Scientist: The target is a bacterial DUF4411 family protein: MNKYLIDTNIFIESAYRFYAFDICPGFWEFLNKCARLDSVKSIDKVYKEITSDNPKLQDFKEQLNNRRFFLSIENISLESYAEVSQALQTMQYTDIAIKDFSKGADYFLVALAYQESYTIVTHEAKSGNNAKNTIKIPNVCESLKIDCIDIAEFLRREQARFILENTTQQES

The starting nanobody, numbered sequentially along its chain, is: QLQLVESGGGLVQAGGSLRLSCTASGSPFAMGWFRQGPGKEREFVAVILVIHDITYYVDSVKGRFTISRDNAKNTLYLQMNSLKSEDTAVYYCAASELGILEFRYWGKGTRVTVSS

A model of the two together, with the target as the first chain:
């Protein structure tokens, strides 16, 4: 069974843009199903980053939190932090970029994915090898040989299917 | 920007105990103790992730050494029990700001000598 860690931007962009709760409730039901099967997790830092004023998203994240969907970063080993830190230095990112990367959830998502062989699901796109001022999750994942996919690939791998609701049921 | 000042080193007989202290100016992400014995490279001893109070130890000191921090006093401690001659070294306090395991801030060290 595949194991996935979900980045903050998956929650935010899905709720506000791609799979709004009023347009595609099936996406959220599917994500909740994956959470119940323990195939999808995230971390406590992501929970804290979901600060939107969307009440359905806030309710959804609290339901997930009550099921221990958001893992504690205390489970990350010193060796895993060291491997990620060494990769960032080898890629020659600036000190400012590294500090910014470690302020949010991204650093810890990558470290946990390295340690436990998670696939990371993110909307972030890879940047060019000469972009040393901003660290993107896919670039770090490539260096650490961590599988890193977007939401569309996640849905395909997990065989999600969303169809238009049949509104003619009442007529039968 | 972080300044680290160690204290508590000295001469002790094997089997004895010492407590090292390190005061820090600032709010580091991680703090730790490293040591360098005669003719040896500097080695990791213990690290604490300050906010989460998560600790790590080199195998040779597990069960004998305890790292801790008093956040109110900005002070890192290393309680060293059941000391052995191979624990003889200069002990360095180190800190990392927001980059994990990039210890950029180091104290000048405090010498621990364990006699037979």
């Amino acid at each position: 069974m595949n194991k996935y860690l979900i980045d903050t931007n998956i929650f935010i962009e899905s709720a506000y843009r791609f799979y709004a709760f009023d347009i595609c409730p099936g996406f959220w039901e599917f994500l909740n199903k994956c959470a119940r099967l323990d195939s999808v997790k995230s971390i406590d830092k992501v929970y804290k980053e979901i600060t939107s004023d969307n009440p359905k998203l806030q309710d959804f994240k609290e339901q997930l939190n009550n099921r221990r969907f958001f893992l504690s970063i205390e489970n990350i080993s010193l060796e895993s932090y060291a491997e990620v830190s060494q990769a960032l230095q080898t890629m020659q990112y600036t000190d400012i970029a590294i500090k910014d990367f470690s302020k949010g959830a991204d650093y810890f998502l990558v470290a946990l994915a390295y340690q436990e062989s998670y696939t990371i699901v993110t909307h972030e796109a890879k940047s060019g090898n000469n972009a040393k001022n901003t660290i993107k999750i896919p670039n770090v994942c490539e260096s650490l040989k961590i599988d890193c996919i977007d939401i569309a690939e996640f849905l395909r791998r997990e065989q999600a299917r969303f169809i238009l609701e049949n509104t003619t049921q009442q007529e039968s | 920007q972080l300044q680290l000042v160690e204290s508590g080193g000295g001469l002790v007989q094997a089997g004895g105990s010492l407590r090292l202290s390190c005061t820090a100016s600032g709010s580091p992400f991680a703090m730790g103790w490293f040591r360098q014995g005669p003719g040896k490279e500097r080695e990791f001893v213990a690290v604490i992730l300050v906010i989460h109070d998560i600790t790590y130890y080199v195998d040779s000191v597990k069960g004998r050494f305890t790292i801790s921090r008093d956040n109110a006093k900005n002070t890192l401690y290393l309680q060293m029990n059941s000391l052995k001659s191979e624990d003889t070294a200069v002990y360095y306090c180190a800190a990392s700001e927001l980059g994990i395991l990039e210890f950029r801030y180091w104290g000048k060290g405090t010498r621990v000598t364990v006699s037979s």

Colleague: All structures and binding outcomes here are predictions rather than laboratory measurements.

Scientist: What does L98Y do in the binder's CDR3 loop?

Colleague: It outperforms the starting design in silico. Leu98 rests against the target's Lys99, whereas Tyr98 also reaches Asp95 on the same helix. The broader ring probably covers more of that surface. This mutant becomes the parent sequence.

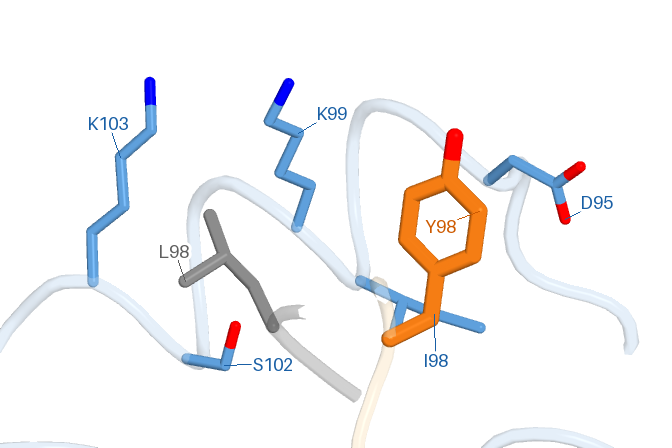
L98Y is shown with target Asp95, Lys99 and Ser102, the old side chain in gray, the new in orange and target residues in blue. In every panel, a dashed line is a polar contact in that particular model; the text follows the consensus of the predictions, so the two can differ.

Scientist: How about I54L/R104K?

Colleague: It roughly matches the parent sequence in silico and is not kept. Leu54 retains isoleucine's contacts with target Ile73 and Glu74 and adds Tyr81. Lys104, though still positive, loses arginine's salt bridge to target Asp95. The effects may cancel, or both may be small.

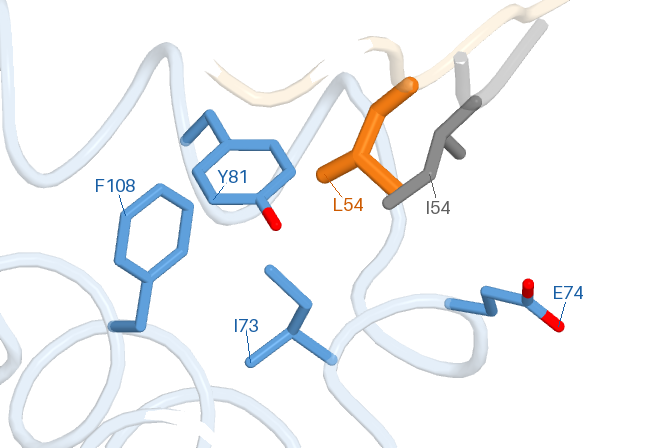
I54L is shown beside target Ile73, Glu74, Tyr81 and Phe108.

Scientist: What happens with H52Y/G99L/E102D?

Colleague: This mutant outperforms the parent sequence in silico, and all three substitutions carry forward. Gly99 only grazes target Tyr107, while Leu99 lies against Ser85, Ile98 and Tyr107, plausibly filling a largely nonpolar gap. In CDR2, Tyr52 keeps histidine's target partners, Lys45, Ile73 and Phe108. The shorter Asp102 preserves the hydrogen bond to target Gln89 with less packing. Elsewhere, binder Phe29 and Val47 pick up target Tyr107 and Leu78, respectively, and Tyr98 gains a backbone hydrogen bond to target Ser102. No single substitution can be credited.

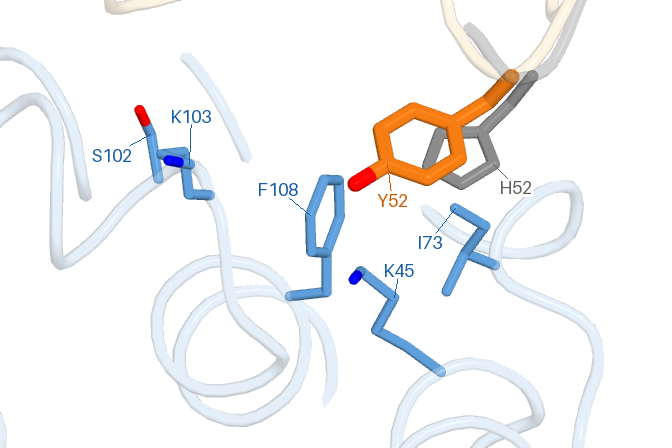
H52Y is shown among target Lys45, Ile73 and Phe108.

Scientist: And I100P/L101V, both in CDR3?

Colleague: In silico, the pair outperforms the parent sequence and is adopted. Ile100 touches target Leu78 and Tyr81, whereas Pro100 meets Tyr81 and Tyr107. Val101 adds target Leu78 and Tyr81 to leucine's contact with Ala82. Proline rings pack well against aromatics and restrain the backbone, so the loop may fit more snugly, even though binder Phe29 loses target Tyr107 and binder Tyr56 loses target Tyr81.

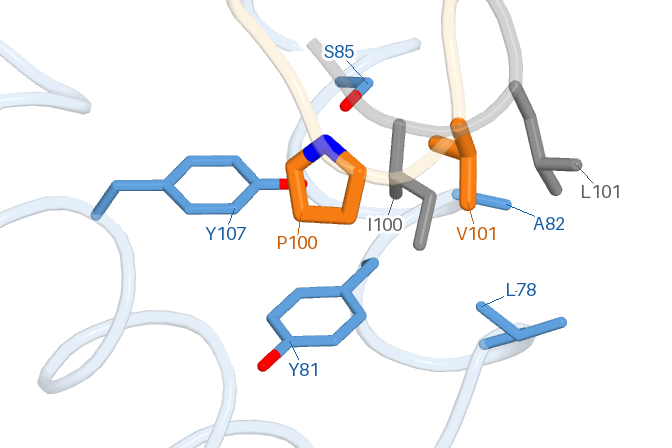
I100P/L101V is shown with target Leu78, Tyr81, Ala82 and Tyr107.

Scientist: How does F29Y/E97L fare?

Colleague: It underperforms in silico, so the parent sequence stays. In CDR1, Phe29 contacts target Phe108, but Tyr29 instead sits against Ser102 and hydrogen-bonds to its backbone. Binder position 97 has no lasting contact either way. Binder Tyr52 loses target Ile73, while Tyr56 regains target Tyr81. Lost nonpolar packing or an indirect effect of Leu97 could be responsible.

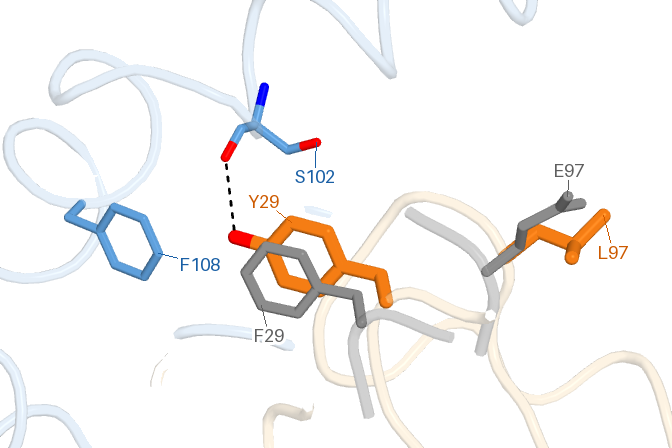
F29Y/E97L is shown with target Ser102 and Phe108.

Scientist: What about F29H/Y56H/Y98H/P100R?

Colleague: That mutant underperforms by a wide margin in silico and is dropped. In the parent sequence, these positions engage target Phe108, the Ile76 to Leu78 stretch, the Asp95 helix, and Tyr81 and Tyr107. The mutant cannot be placed reliably, so its contacts are unknown. Smaller, more polar rings and a long charged side chain may disrupt several patches at once.

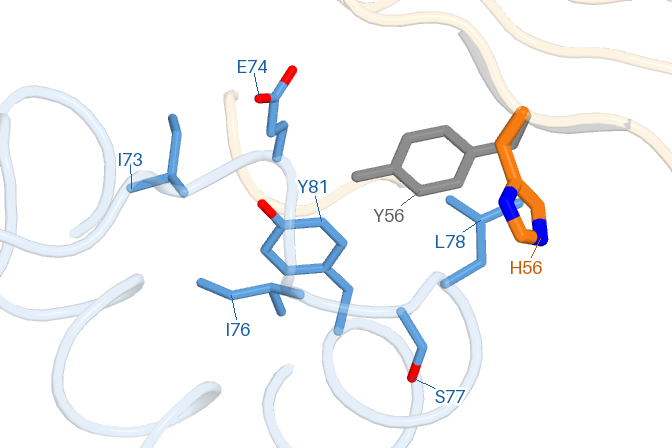
Y56H is shown near target Ile76, Ser77 and Leu78, with the mutant laid onto the parent sequence's pose.

Scientist: What comes of Y98E/R104N?

Colleague: It strongly underperforms the parent sequence in silico and is discarded. Neither new residue holds on to the target. Tyr98's contacts with target Asp95, Lys99 and Ser102 disappear, as does Arg104's salt bridge to Asp95, and binder Val101 loses target Ala82. Releasing both holds on the Asp95 helix is a likely cause.

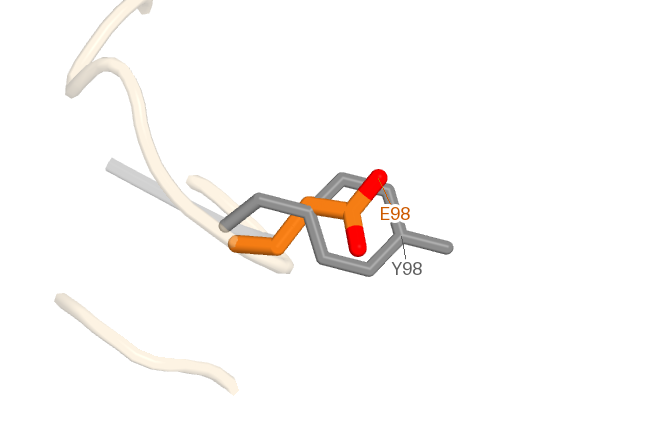
Y98E is shown with the old binder laid onto the new pose and no target residue close enough to draw.

Scientist: Where does Y52H/Y98L/V101L land?

Colleague: In silico it falls far short of the parent sequence, which stays. His52 lacks tyrosine's hydrogen bond to target Lys45 and its contact with Ile73. Leu98 keeps target Asp95 and Ser102 but loses Lys99, and Leu101 loses target Tyr81, although binder Tyr56 picks that up. Small losses across separate patches may add together.

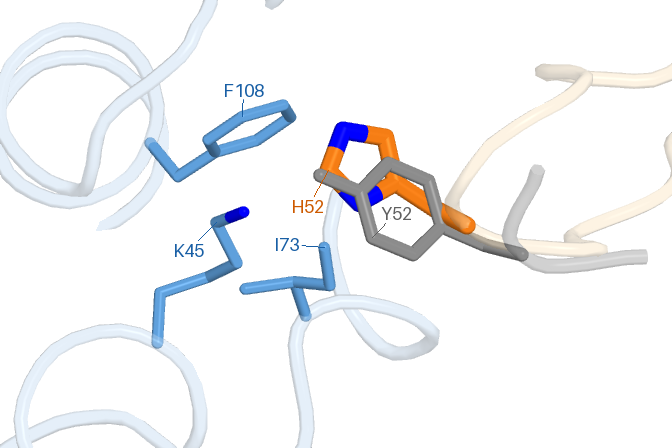
Y52H is shown with target Lys45, Ile73 and Phe108.

Scientist: And F29L/Y98D?

Colleague: It performs about level with the parent sequence in silico and is not adopted. Leu29 gives up phenylalanine's contact with target Phe108. Asp98 loses target Asp95 but keeps Lys99 and the backbone hydrogen bond to Ser102. The ring at binder position 98 thus seems dispensable here, perhaps because aspartate suits the nearby lysine while the backbone stays seated.

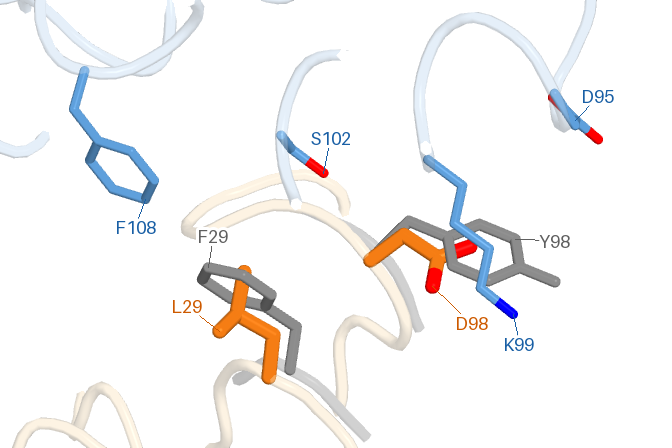
F29L/Y98D is shown with target Asp95, Lys99, Ser102 and Phe108.

Scientist: How does Y52H/P100I/R104N compare?

Colleague: It underperforms heavily in silico and is set aside. His52 keeps tyrosine's packing but not its hydrogen bond to target Lys45. Ile100 trades target Tyr107 for Leu78, and Asn104 cannot form the salt bridge to target Asp95. Binder Val101 also loses target Tyr81. Binder Phe29 and Tyr56 gain target Tyr107 and Tyr81, respectively, apparently too little to compensate.

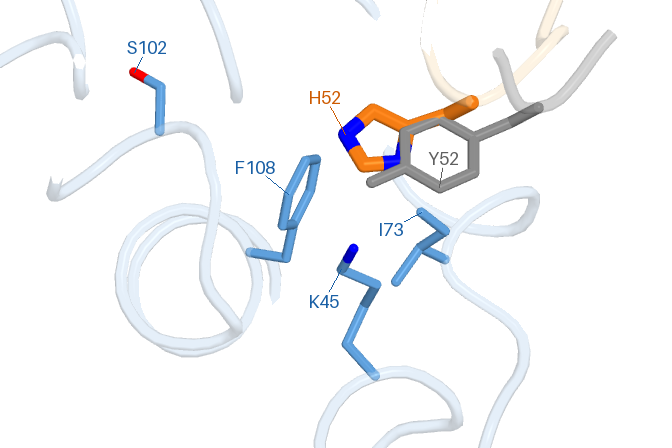
Y52H is shown beside target Lys45, Ile73, Ser102 and Phe108.

Scientist: What does Y98P do alone?

Colleague: The mutant greatly underperforms the parent sequence in silico and is not kept. The binder takes a different pose, with Pro98 merely brushing target Ala82 and Gln86 instead of engaging Asp95, Lys99 and Ser102. Proline has no amide hydrogen and restricts backbone angles, so it probably cannot support the loop shape that bonds to target Ser102.

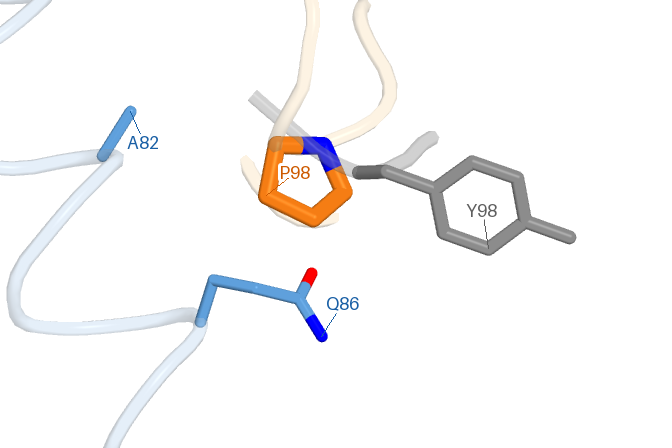
Y98P is shown near target Ala82 and Gln86, with the old binder laid onto the new pose.

Scientist: What about Y52H/Y98L/L99G/P100I?

Colleague: Restoring these starting residues gives a mutant that sharply underperforms in silico, so the parent sequence remains. His52 loses target Ile73 and the hydrogen bond to Lys45. Leu98 adds target Ile98 but loses the backbone bond to Ser102. Gly99 only skims the surface where leucine meets target Ile98 and Tyr107, and Ile100 shifts from target Tyr107 toward Leu78 and Ala82. Binder Phe29 gains target Tyr107, while Val101 loses target Tyr81. CDR3 probably fills the space between the helices less well.

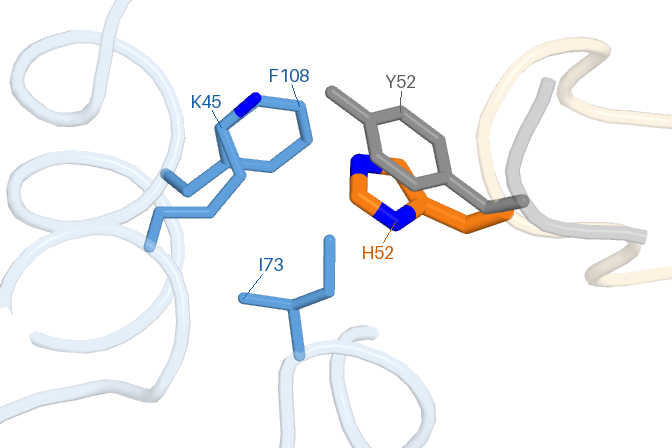
Y52H is shown next to target Lys45, Ile73 and Phe108.

Scientist: And Y56V, at the edge of CDR2?

Colleague: This single substitution underperforms by a large margin in silico and is dropped. Tyr56 hydrogen-bonds to the backbone of target Ile76 and lies along Ser77 and Leu78. Valine, short and without a hydroxyl, retains only Leu78, and binder Phe29 also slips off target Phe108. Tyrosine likely anchors the binder on this target loop.

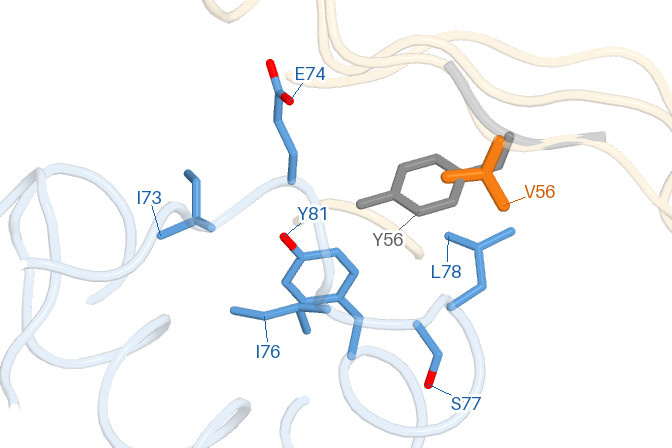
Y56V is shown with target Ile76, Ser77 and Leu78.

Scientist: How does L49I/P100L/V101I turn out?

Colleague: In silico it substantially underperforms, leaving the parent sequence unchanged. Ile49 keeps leucine's contact with target Tyr81. Leu100 swaps target Tyr107 for Leu78, and Ile101 leaves target Leu78 and Tyr81 for Ser85, keeping Ala82. Binder Tyr52 moves its hydrogen bond from target Lys45 to the Lys103 backbone, and binder Leu99 gains target Gln89. All the substitutions are nonpolar, which suggests that shape matters here.

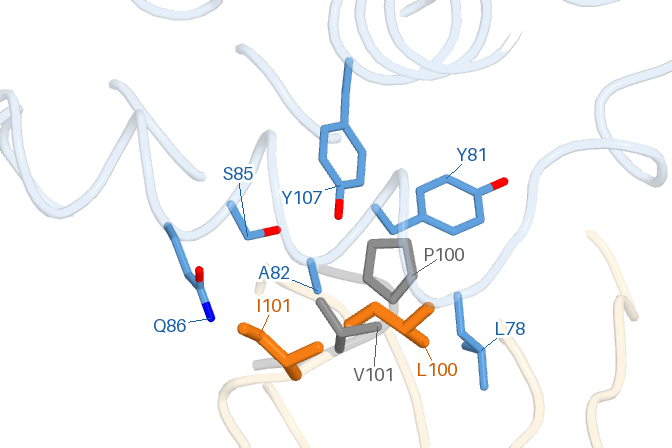
P100L/V101I is shown with target Leu78, Tyr81, Ala82, Ser85 and Tyr107.

Scientist: What happens with Y52D/L99N/V101D/D102N?

Colleague: It underperforms severely in silico and is discarded. No dependable pose emerges, so contacts cannot explain the result. In the parent sequence, Tyr52, Leu99 and Val101 cover nonpolar target residues including Ile73, Ile98 and Leu78, while Asp102 only grazes target Gln89. Burying charged or polar groups against those greasy patches would probably be costly.

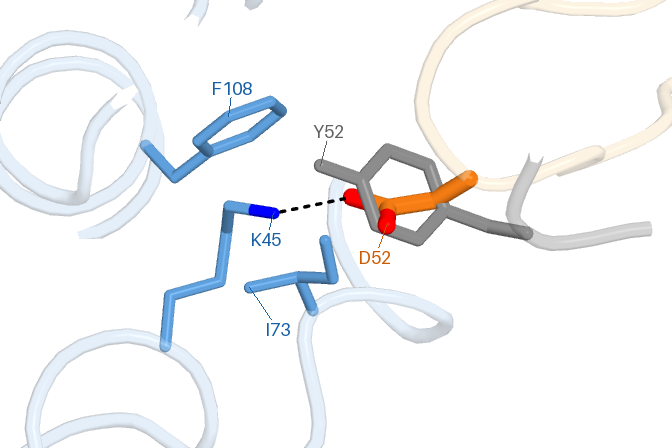
Y52D is shown with target Lys45, Ile73 and Phe108.

Scientist: And F29Y/L49M/I51E/D53G?

Colleague: This mutant outperforms the parent sequence in silico and replaces it. Tyr29 again leaves target Phe108 to touch Ser102 and hydrogen-bond to its backbone. This time the longer Met49 reaches target Phe108 while keeping leucine's contact with Tyr81. That compensation could explain the contrast with F29Y/E97L. Binder positions 51 and 53 have no persistent contacts before or after, though indirect effects are possible, so no substitution can be singled out.

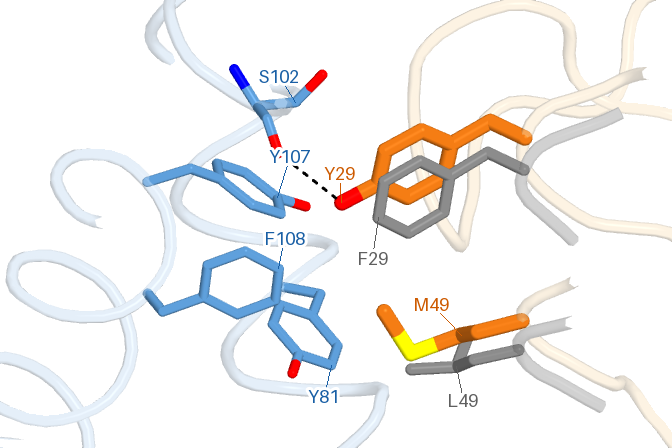
F29Y/L49M is shown with target Tyr81, Ser102, Tyr107 and Phe108.

Scientist: Which design is best overall?

Colleague: That last mutant, which far outperforms the start in silico and has a confidently predicted interface. It carries F29Y/L49M/I51E/H52Y/D53G/L98Y/G99L/I100P/L101V/E102D, and its sequence is: QLQLVESGGGLVQAGGSLRLSCTASGSPYAMGWFRQGPGKEREFVAVIMVEYGITYYVDSVKGRFTISRDNAKNTLYLQMNSLKSEDTAVYYCAASEYLPVDFRYWGKGTRVTVSS

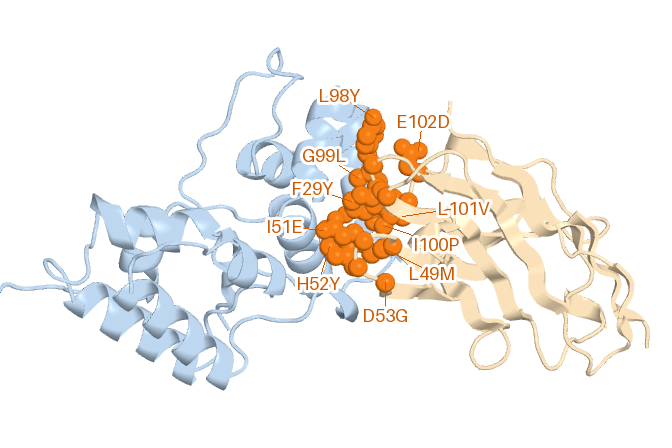
The final complex is shown with the target in pale blue, the binder in pale orange and side chains that differ from the start as orange spheres.

Scientist: So what does this target want from a binder?

Colleague: The predictions favor closely fitted nonpolar side chains against its helices. Binder Leu99, Pro100 and Val101 cover target Ile98, Tyr107, Tyr81 and Ala82. Binder Met49 spans target Tyr81 and Phe108, while framework residues Phe44 and Val47 meet target Leu78.

Around that core, they favor tyrosines that both pack and hydrogen-bond. Binder Tyr56 holds the target's Ile76 loop, and Tyr52 joins target Lys45 to the patch at Ile73 and Phe108. Binder Tyr98 and Arg104 hold the target's Asp95 helix, although aspartate at 98 and lysine at 104 each appear in a level mutant. Binder Tyr29 may help only when something else covers target Phe108.

They disfavor proline at binder position 98 and valine at 56. Judging only from combined substitutions, they also disfavor histidine at 52, asparagine at 104, bulkier residues at 100 and 101, and polar or charged groups at 99 to 101.